Student: The target is a MarR-type helix-turn-helix protein from Sphingobium.

Its sequence is: MSFIEKKGGSAPPAGSGSKARPIGEQDALVSAELLLTLVRARRQYLDDFLDGDGPFWISIGLFIDGENGTETSMERVIEFADESIETSRYILRRLIDRHVVQQYRTGDGDVAYRLSAPFAVQFSRYLIQQTPHIRNAHARLT

The starting design, a 63-residue minibinder, is: SAKREEILQELSELATEFAENIDDPEIIKEAFKIYSAALDGKMSAEEAMKLVKKLAKEAEENS

Where does the binder sit?

Tutor: Its first two helices and their connecting loop cover target residues Arg43 to Leu46, His99 and Val100, and a helix face from Pro118 to Arg125. Every structure and binding effect here is computed, and none is measured.

Student: What does E20W+Y35I+D40Y do to the binder? Glu20 lies against target Val121, Tyr35 against Pro118, and Asp40 hydrogen-bonds to His99.

Tutor: It brings a large predicted loss, and the model cannot place the binder reliably. Three contact points change together, so none can be singled out.

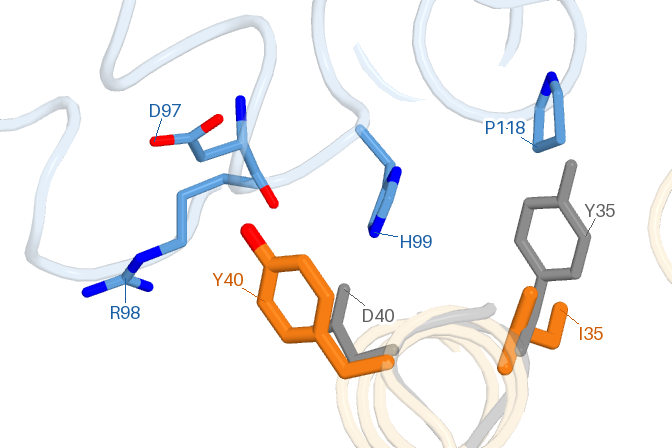
D40Y and Y35I are overlaid on the earlier pose near target His99 and Pro118, with old side chains gray, new ones orange and target residues blue. Only one of the repeated predictions is pictured each time, with dashes for its possible hydrogen bonds; the text goes by what most predictions agree on, which may be fewer bonds.

Student: And S12T+A15Q+A31G? Ser12 grazes target Pro118, Ala15 rests on it, and Ala31 has no lasting target contact.

Tutor: Predicted binding is improved, and this becomes the baseline, the design that later swaps build on. Thr12 and Gln15 both meet Pro118. Fuller coverage of that proline ring may help, though no swap is isolated.

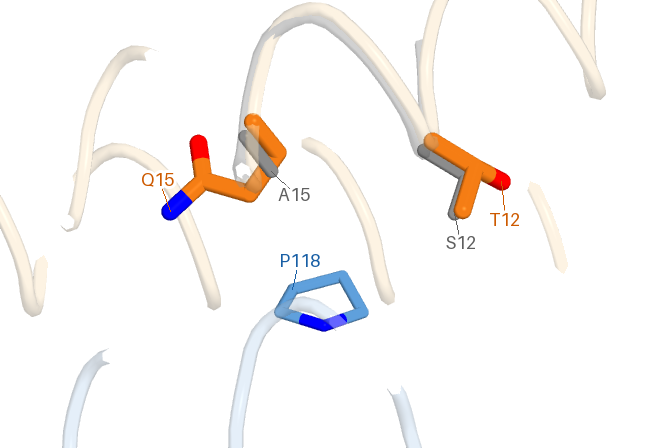
A15Q and S12T are shown beside target Pro118.

Student: What about Q15E+I22R+F32Y? Gln15 touches target Pro118, the Ile22 backbone bonds to Arg125, and Phe32 sits among Val100, Pro118 and Phe119.

Tutor: This variant is much less likely to bind, by the model. Glu15 and Arg22 keep those contacts, and Tyr32 hydrogen-bonds to the target backbone from Arg98 to Val100, but binder Ala19 and Asp40 lose some packing. Burying a hydroxyl may cost more than its bonds repay, or the new charges may fit poorly.

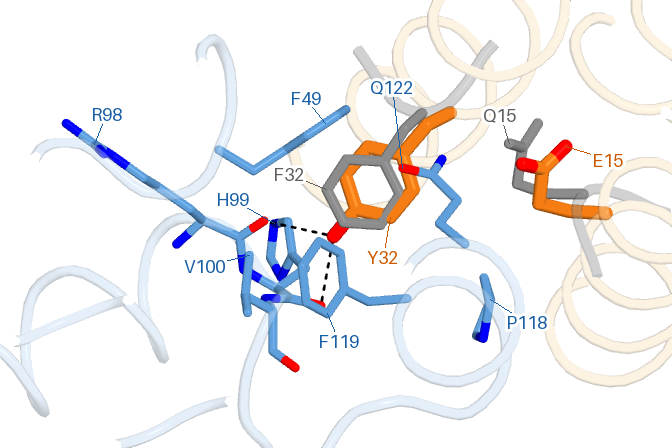
F32Y and Q15E appear with target Arg98 to Val100, Pro118 and Phe119.

Student: How does E20F+I22Y fare? Both old residues bond to target Arg125 through their backbones, and Glu20 also touches Val121.

Tutor: Predicted binding is sharply reduced. Phe20 only brushes Arg125, and Tyr22 has no stable partner. Since both backbone bonds vanish, the rings probably shift the end of the binder's first helix relative to the target.

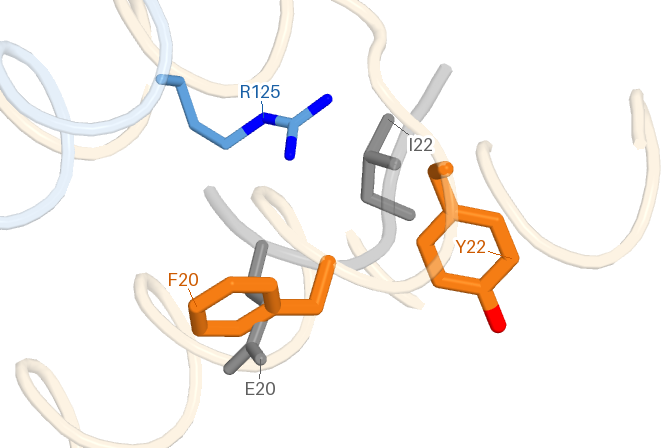
E20F and I22Y are drawn near target Arg125, with the old binder overlaid on the new pose.

Student: And A19Q+S36N? Ala19 nestles against target Val121 and Gln122, its backbone bonded to Arg125, while Ser36 skims Arg98 and His99.

Tutor: The predicted effect is strongly negative, with no dependable binding position. Glutamine may be too big for the alanine's space, although Asn36 could contribute.

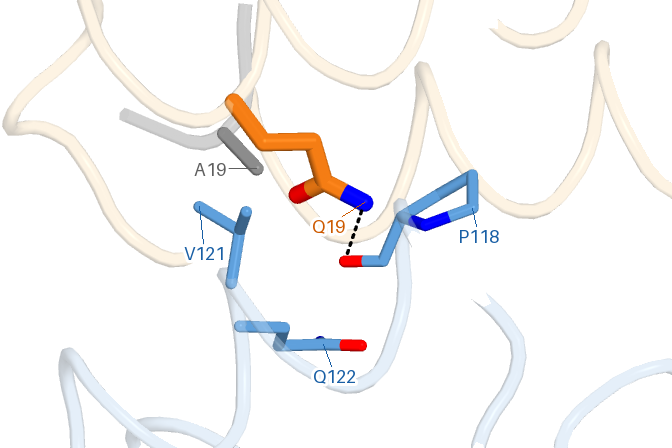
A19Q is shown with target Pro118, Val121 and Gln122.

Student: What does E20R do alone? Glu20 still contacts target Val121 and Arg125.

Tutor: It gives a predicted gain and joins the baseline. Arg20 keeps the same packing and backbone bond, while binder Lys29 gains packing against target Gln44. The local contacts do not explain the gain; a more favorable overall charge is one possibility.

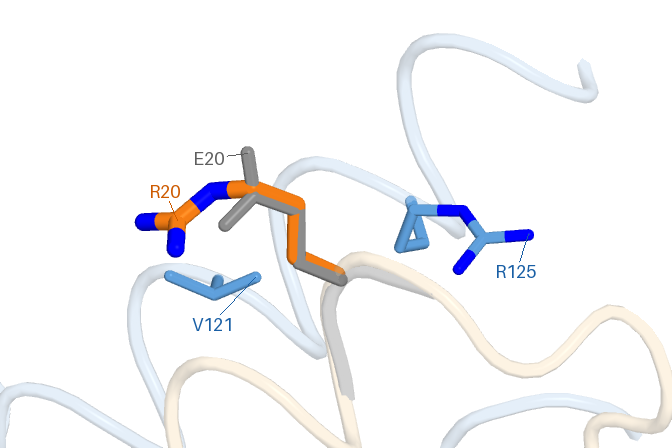
E20R appears beside target Val121 and Arg125.

Student: What about F32D+L39Y? Phe32 lies against target His99, Val100, Pro118 and Phe119, and Leu39 against His99.

Tutor: The predicted loss is large, and no reliable complex emerges. A carboxylate in that mostly hydrophobic pocket is the likely problem, because it would have to shed water, but Tyr39 is not ruled out.

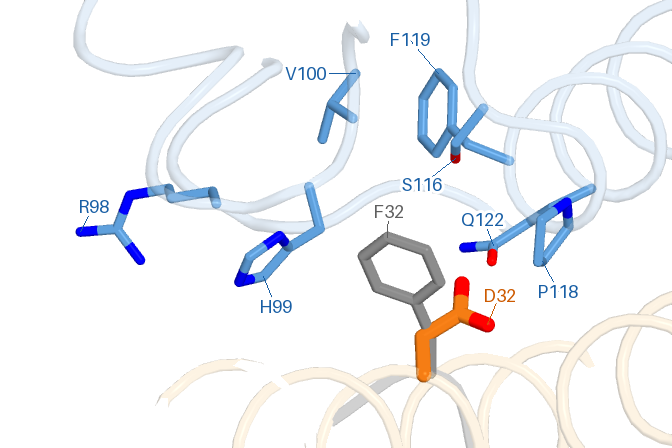
F32D is overlaid on the earlier pose among target His99, Val100, Pro118 and Phe119.

Student: And N21D+S36Q+L51K? Asn21 grazes target Arg125, Ser36 grazes Arg98 and His99, and binder Leu51 is off the interface.

Tutor: By the model, this is more likely to bind, and all three carry forward. Gln36 reaches target Phe49 and His99 and hydrogen-bonds to the Arg98 backbone. Binder Lys29 also gains a salt bridge to target Asp48. Glutamine's reach plausibly helps, though the credit belongs to the set.

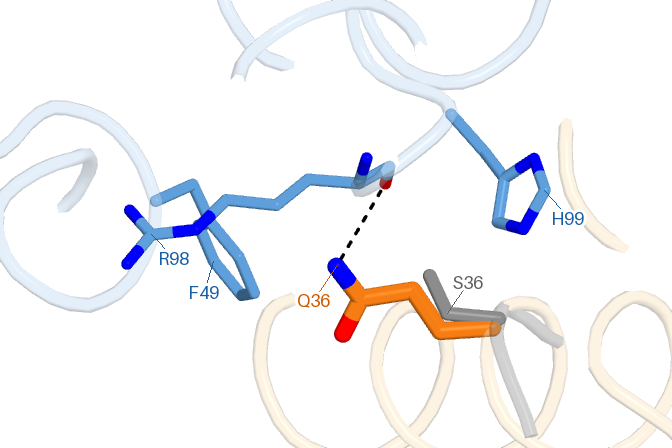
S36Q is drawn with target Phe49, Arg98 and His99.

Student: How about K29L+F32N+D40S? Lys29 engages target Gln44, Tyr45, Asp48 and Phe49, Phe32 fills its pocket, and Asp40 bonds to His99.

Tutor: Predicted binding is greatly reduced. Leu29 instead touches target Asp47 and Gln122, Asn32 bonds to Gln122 but loses Phe49 and Val100, and Ser40 scarcely reaches His99. New bonds elsewhere apparently cannot replace the aromatic packing and the original polar contacts.

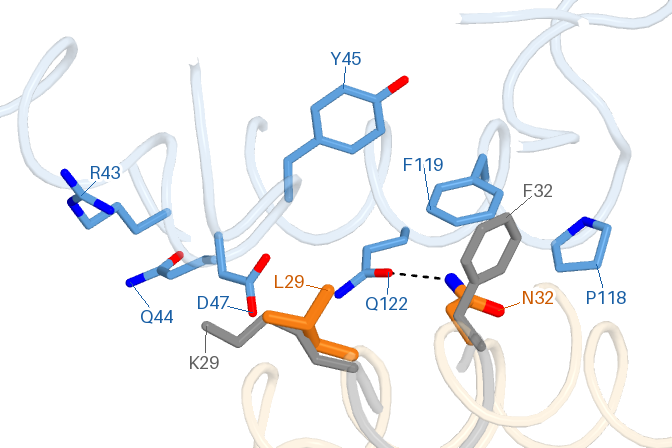
K29L and F32N appear with target Gln44, Tyr45, Asp47, Pro118, Phe119 and Gln122.

Student: And T12I+T16V+K29M? Thr12 rests on target Pro118, Thr16 skims Ala117, Pro118 and Val121, and Lys29 bonds to Asp48 and the Gln44 backbone.

Tutor: That is a large predicted loss. Ile12 and Val16 both contact Pro118, and Met29 lies along target Tyr45, Asp48 and Phe49 with neither polar bond. Methionine offers similar length without the charged tip, which may be what is missing.

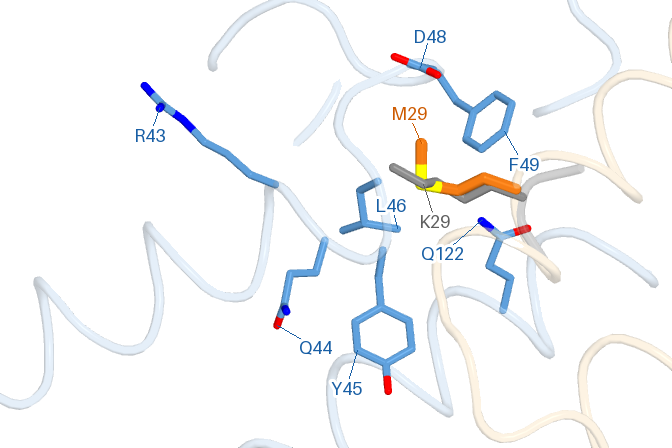
K29M is shown near target Gln44, Tyr45, Asp48 and Phe49.

Student: What about K29Y alone, starting from those same lysine contacts?

Tutor: The predicted effect is strongly negative. Tyr29 hydrogen-bonds to target Asp47 but gives up the lysine's partners, and binder Lys33 loses its hold on target Asp48 and Phe49. This acidic loop seems to suit a flexible, positive side chain better than a ring.

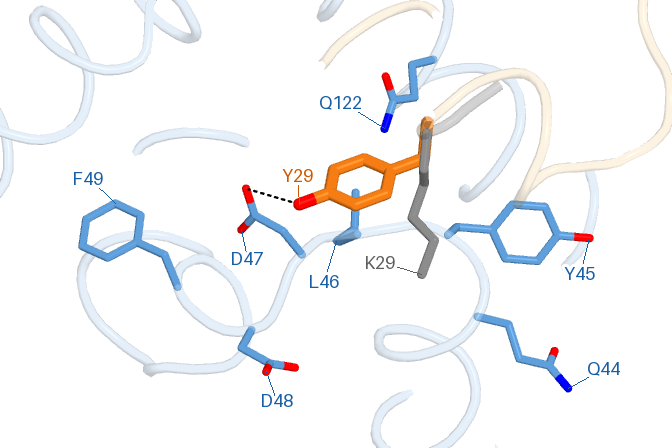
K29Y is drawn against target Gln44 to Phe49.

Student: And R20H+K29L+Y35H? The Arg20 backbone bonds to target Arg125, Lys29 is as before, and Tyr35 covers Pro118.

Tutor: The model finds it far less likely to bind and settles on no trustworthy arrangement. Losing the lysine fits the earlier pattern, though either histidine could add to the cost.

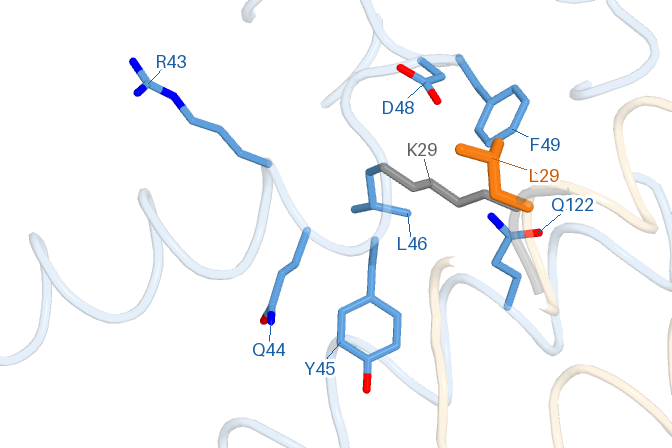
K29L is overlaid on the earlier pose near target Gln44, Tyr45, Asp48 and Phe49.

Student: What about I7T+F18L? Neither old residue has a lasting target contact.

Tutor: The predicted effect is positive, making this the baseline. Neither new residue engages the target, so contacts do not explain it. Binder Lys29 even loses its salt bridge to target Asp48, which suggests that particular bond is dispensable.

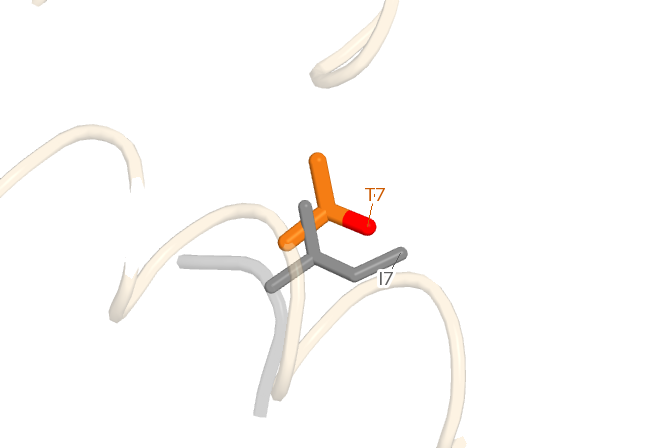
I7T is shown with no target residue near enough to draw.

Student: And L39F? Leu39 leans on target His99.

Tutor: Predicted binding is essentially unchanged, so leucine stays. Phe39 also leans on His99, while binder Thr12 loses its packing with target Pro118. Either hydrophobic side chain seems adequate here.

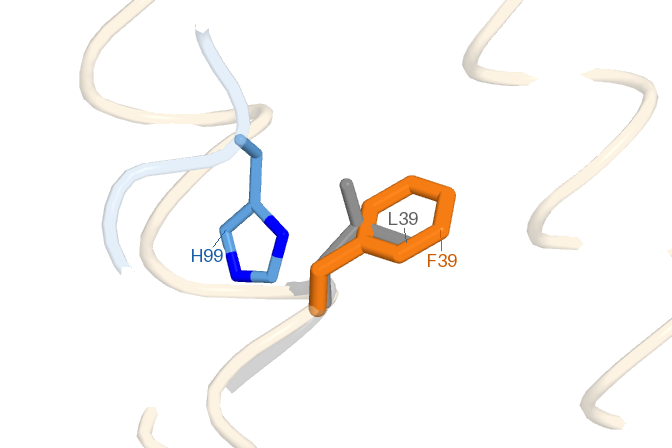
L39F appears beside target His99.

Student: How does P25L+I28Q fare? Pro25 sits against target Gln44 and Tyr45, and Ile28 against Gln122.

Tutor: There is a large predicted loss. Gln28 keeps Gln122, but Leu25 holds only Tyr45. Two hydrogen bonds also go, from binder Ile22 to target Arg125 and from Lys29 to target Arg43. The start of the second helix may need its compact, nonpolar shape to seat properly.

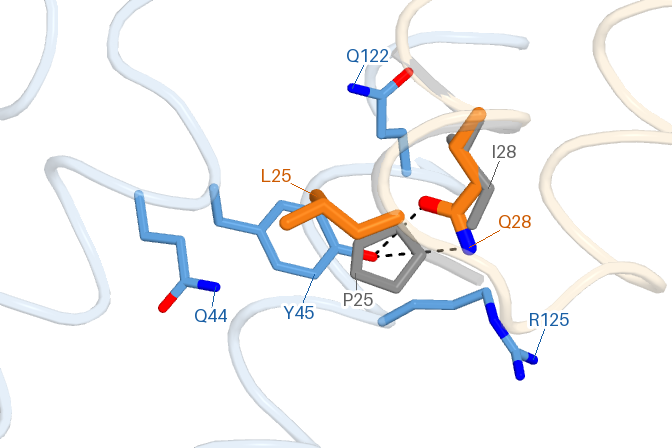
P25L and I28Q are drawn with target Gln44, Tyr45, Gln122 and Arg125.

Student: And T16D+K29Y? Thr16 touches target Val121, while Lys29 now bonds to the target's Arg43 backbone and lies along Gln44 and Tyr45.

Tutor: Predicted binding is heavily reduced, and the binder's placement is uncertain. K29Y already carries a large penalty alone in an earlier baseline, so the role of Asp16 is unclear.

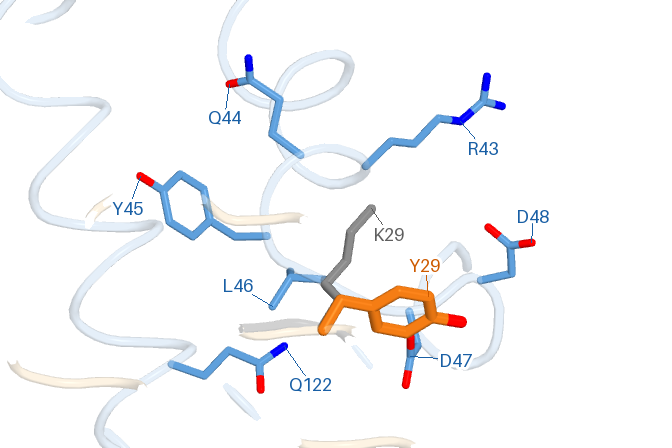
K29Y is overlaid on the earlier pose beside target Arg43 to Asp48.

Student: What about D23E? Asp23 forms a salt bridge with target Arg125.

Tutor: The predicted effect is about neutral, and aspartate stays. Glu23 makes the same bridge, suggesting that charge matters more than length here.

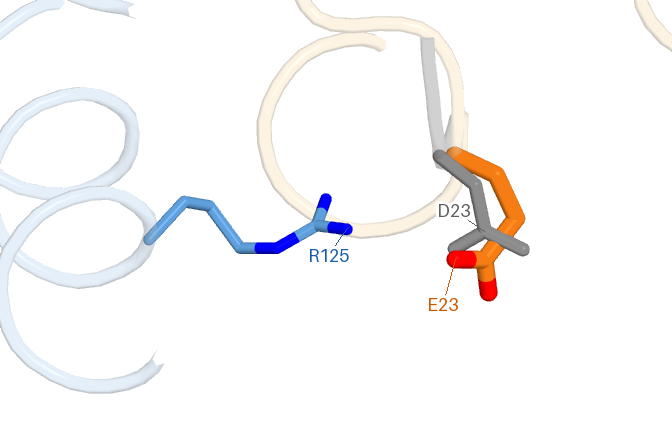
D23E is shown with target Arg125.

Student: And I28W? Ile28 rests against target Gln122.

Tutor: It is less likely to bind, by the model. Trp28 reaches target Tyr45, Gln122 and Arg125, but binder Ile22 loses its bond to Arg125, and Lys29 its packing against target Gln44. The bulky ring probably adds contacts at its neighbors' expense.

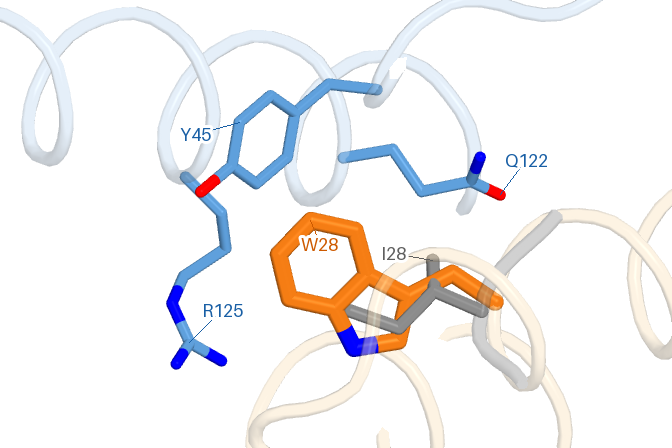
I28W appears among target Tyr45, Gln122 and Arg125.

Student: What about D21W+D23Y+D40T? Asp21 grazes target Arg125, Asp23 pairs with it, and Asp40 bonds to His99.

Tutor: The predicted loss is large. Trp21 has no stable target contact, while Tyr23 and Thr40 make only glancing ones. The salt bridge, the His99 bond and binder Ala19's backbone bond to Arg125 all disappear, which together probably accounts for it.

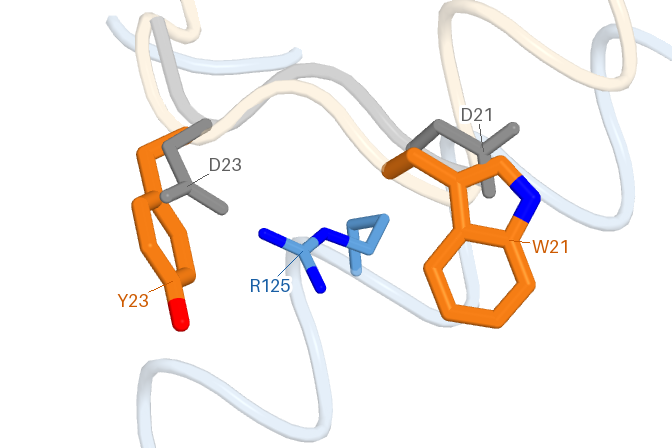
D23Y and D21W are drawn near target Arg125.

Student: Which design comes out best overall?

Tutor: The one carrying I7T+S12T+A15Q+F18L+E20R+N21D+A31G+S36Q+L51K. Its predicted binding is greatly improved over the start, and its modelled interface is confident.

Its sequence is: SAKREETLQELTELQTELARDIDDPEIIKEGFKIYQAALDGKMSAEEAMKKVKKLAKEAEENS

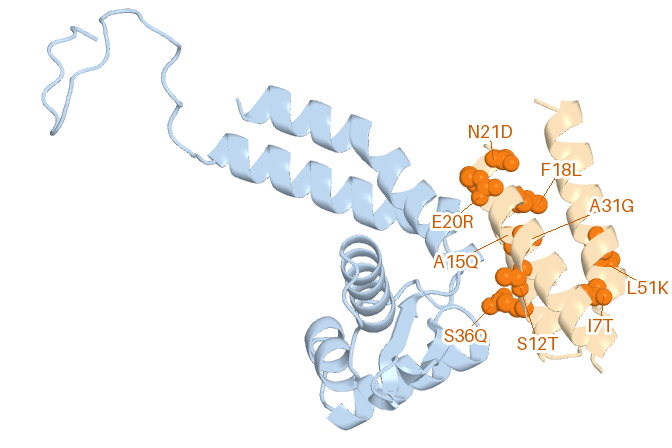
The whole final complex shows the target in pale blue and the binder in pale orange, with side chains that differ from the start as orange spheres.

Student: So what does this target want from a binder?

Tutor: The predictions favor a hydrophobic center, with binder Phe32 against target Val100, Pro118 and Phe119, and binder Thr12, Gln15 and Tyr35 around that proline. Target Arg125 is best served by an acid at binder position 23 and backbone bonds from positions 19, 20 and 22. Nearby, the modelled fit keeps Ala19 and Pro25 small and Ile28 moderate in size.

At the edges, they favor binder Lys29 beside target Arg43 to Tyr45, Gln36 reaching the target's Arg98 backbone, and Asp40 plus leucine or phenylalanine at position 39 against target His99. Single swaps argue against tyrosine at 29 and tryptophan at 28. Combined swaps suggest, less firmly, avoiding polar groups at 32, extra bulk at 19, and aromatic rings from 20 to 23.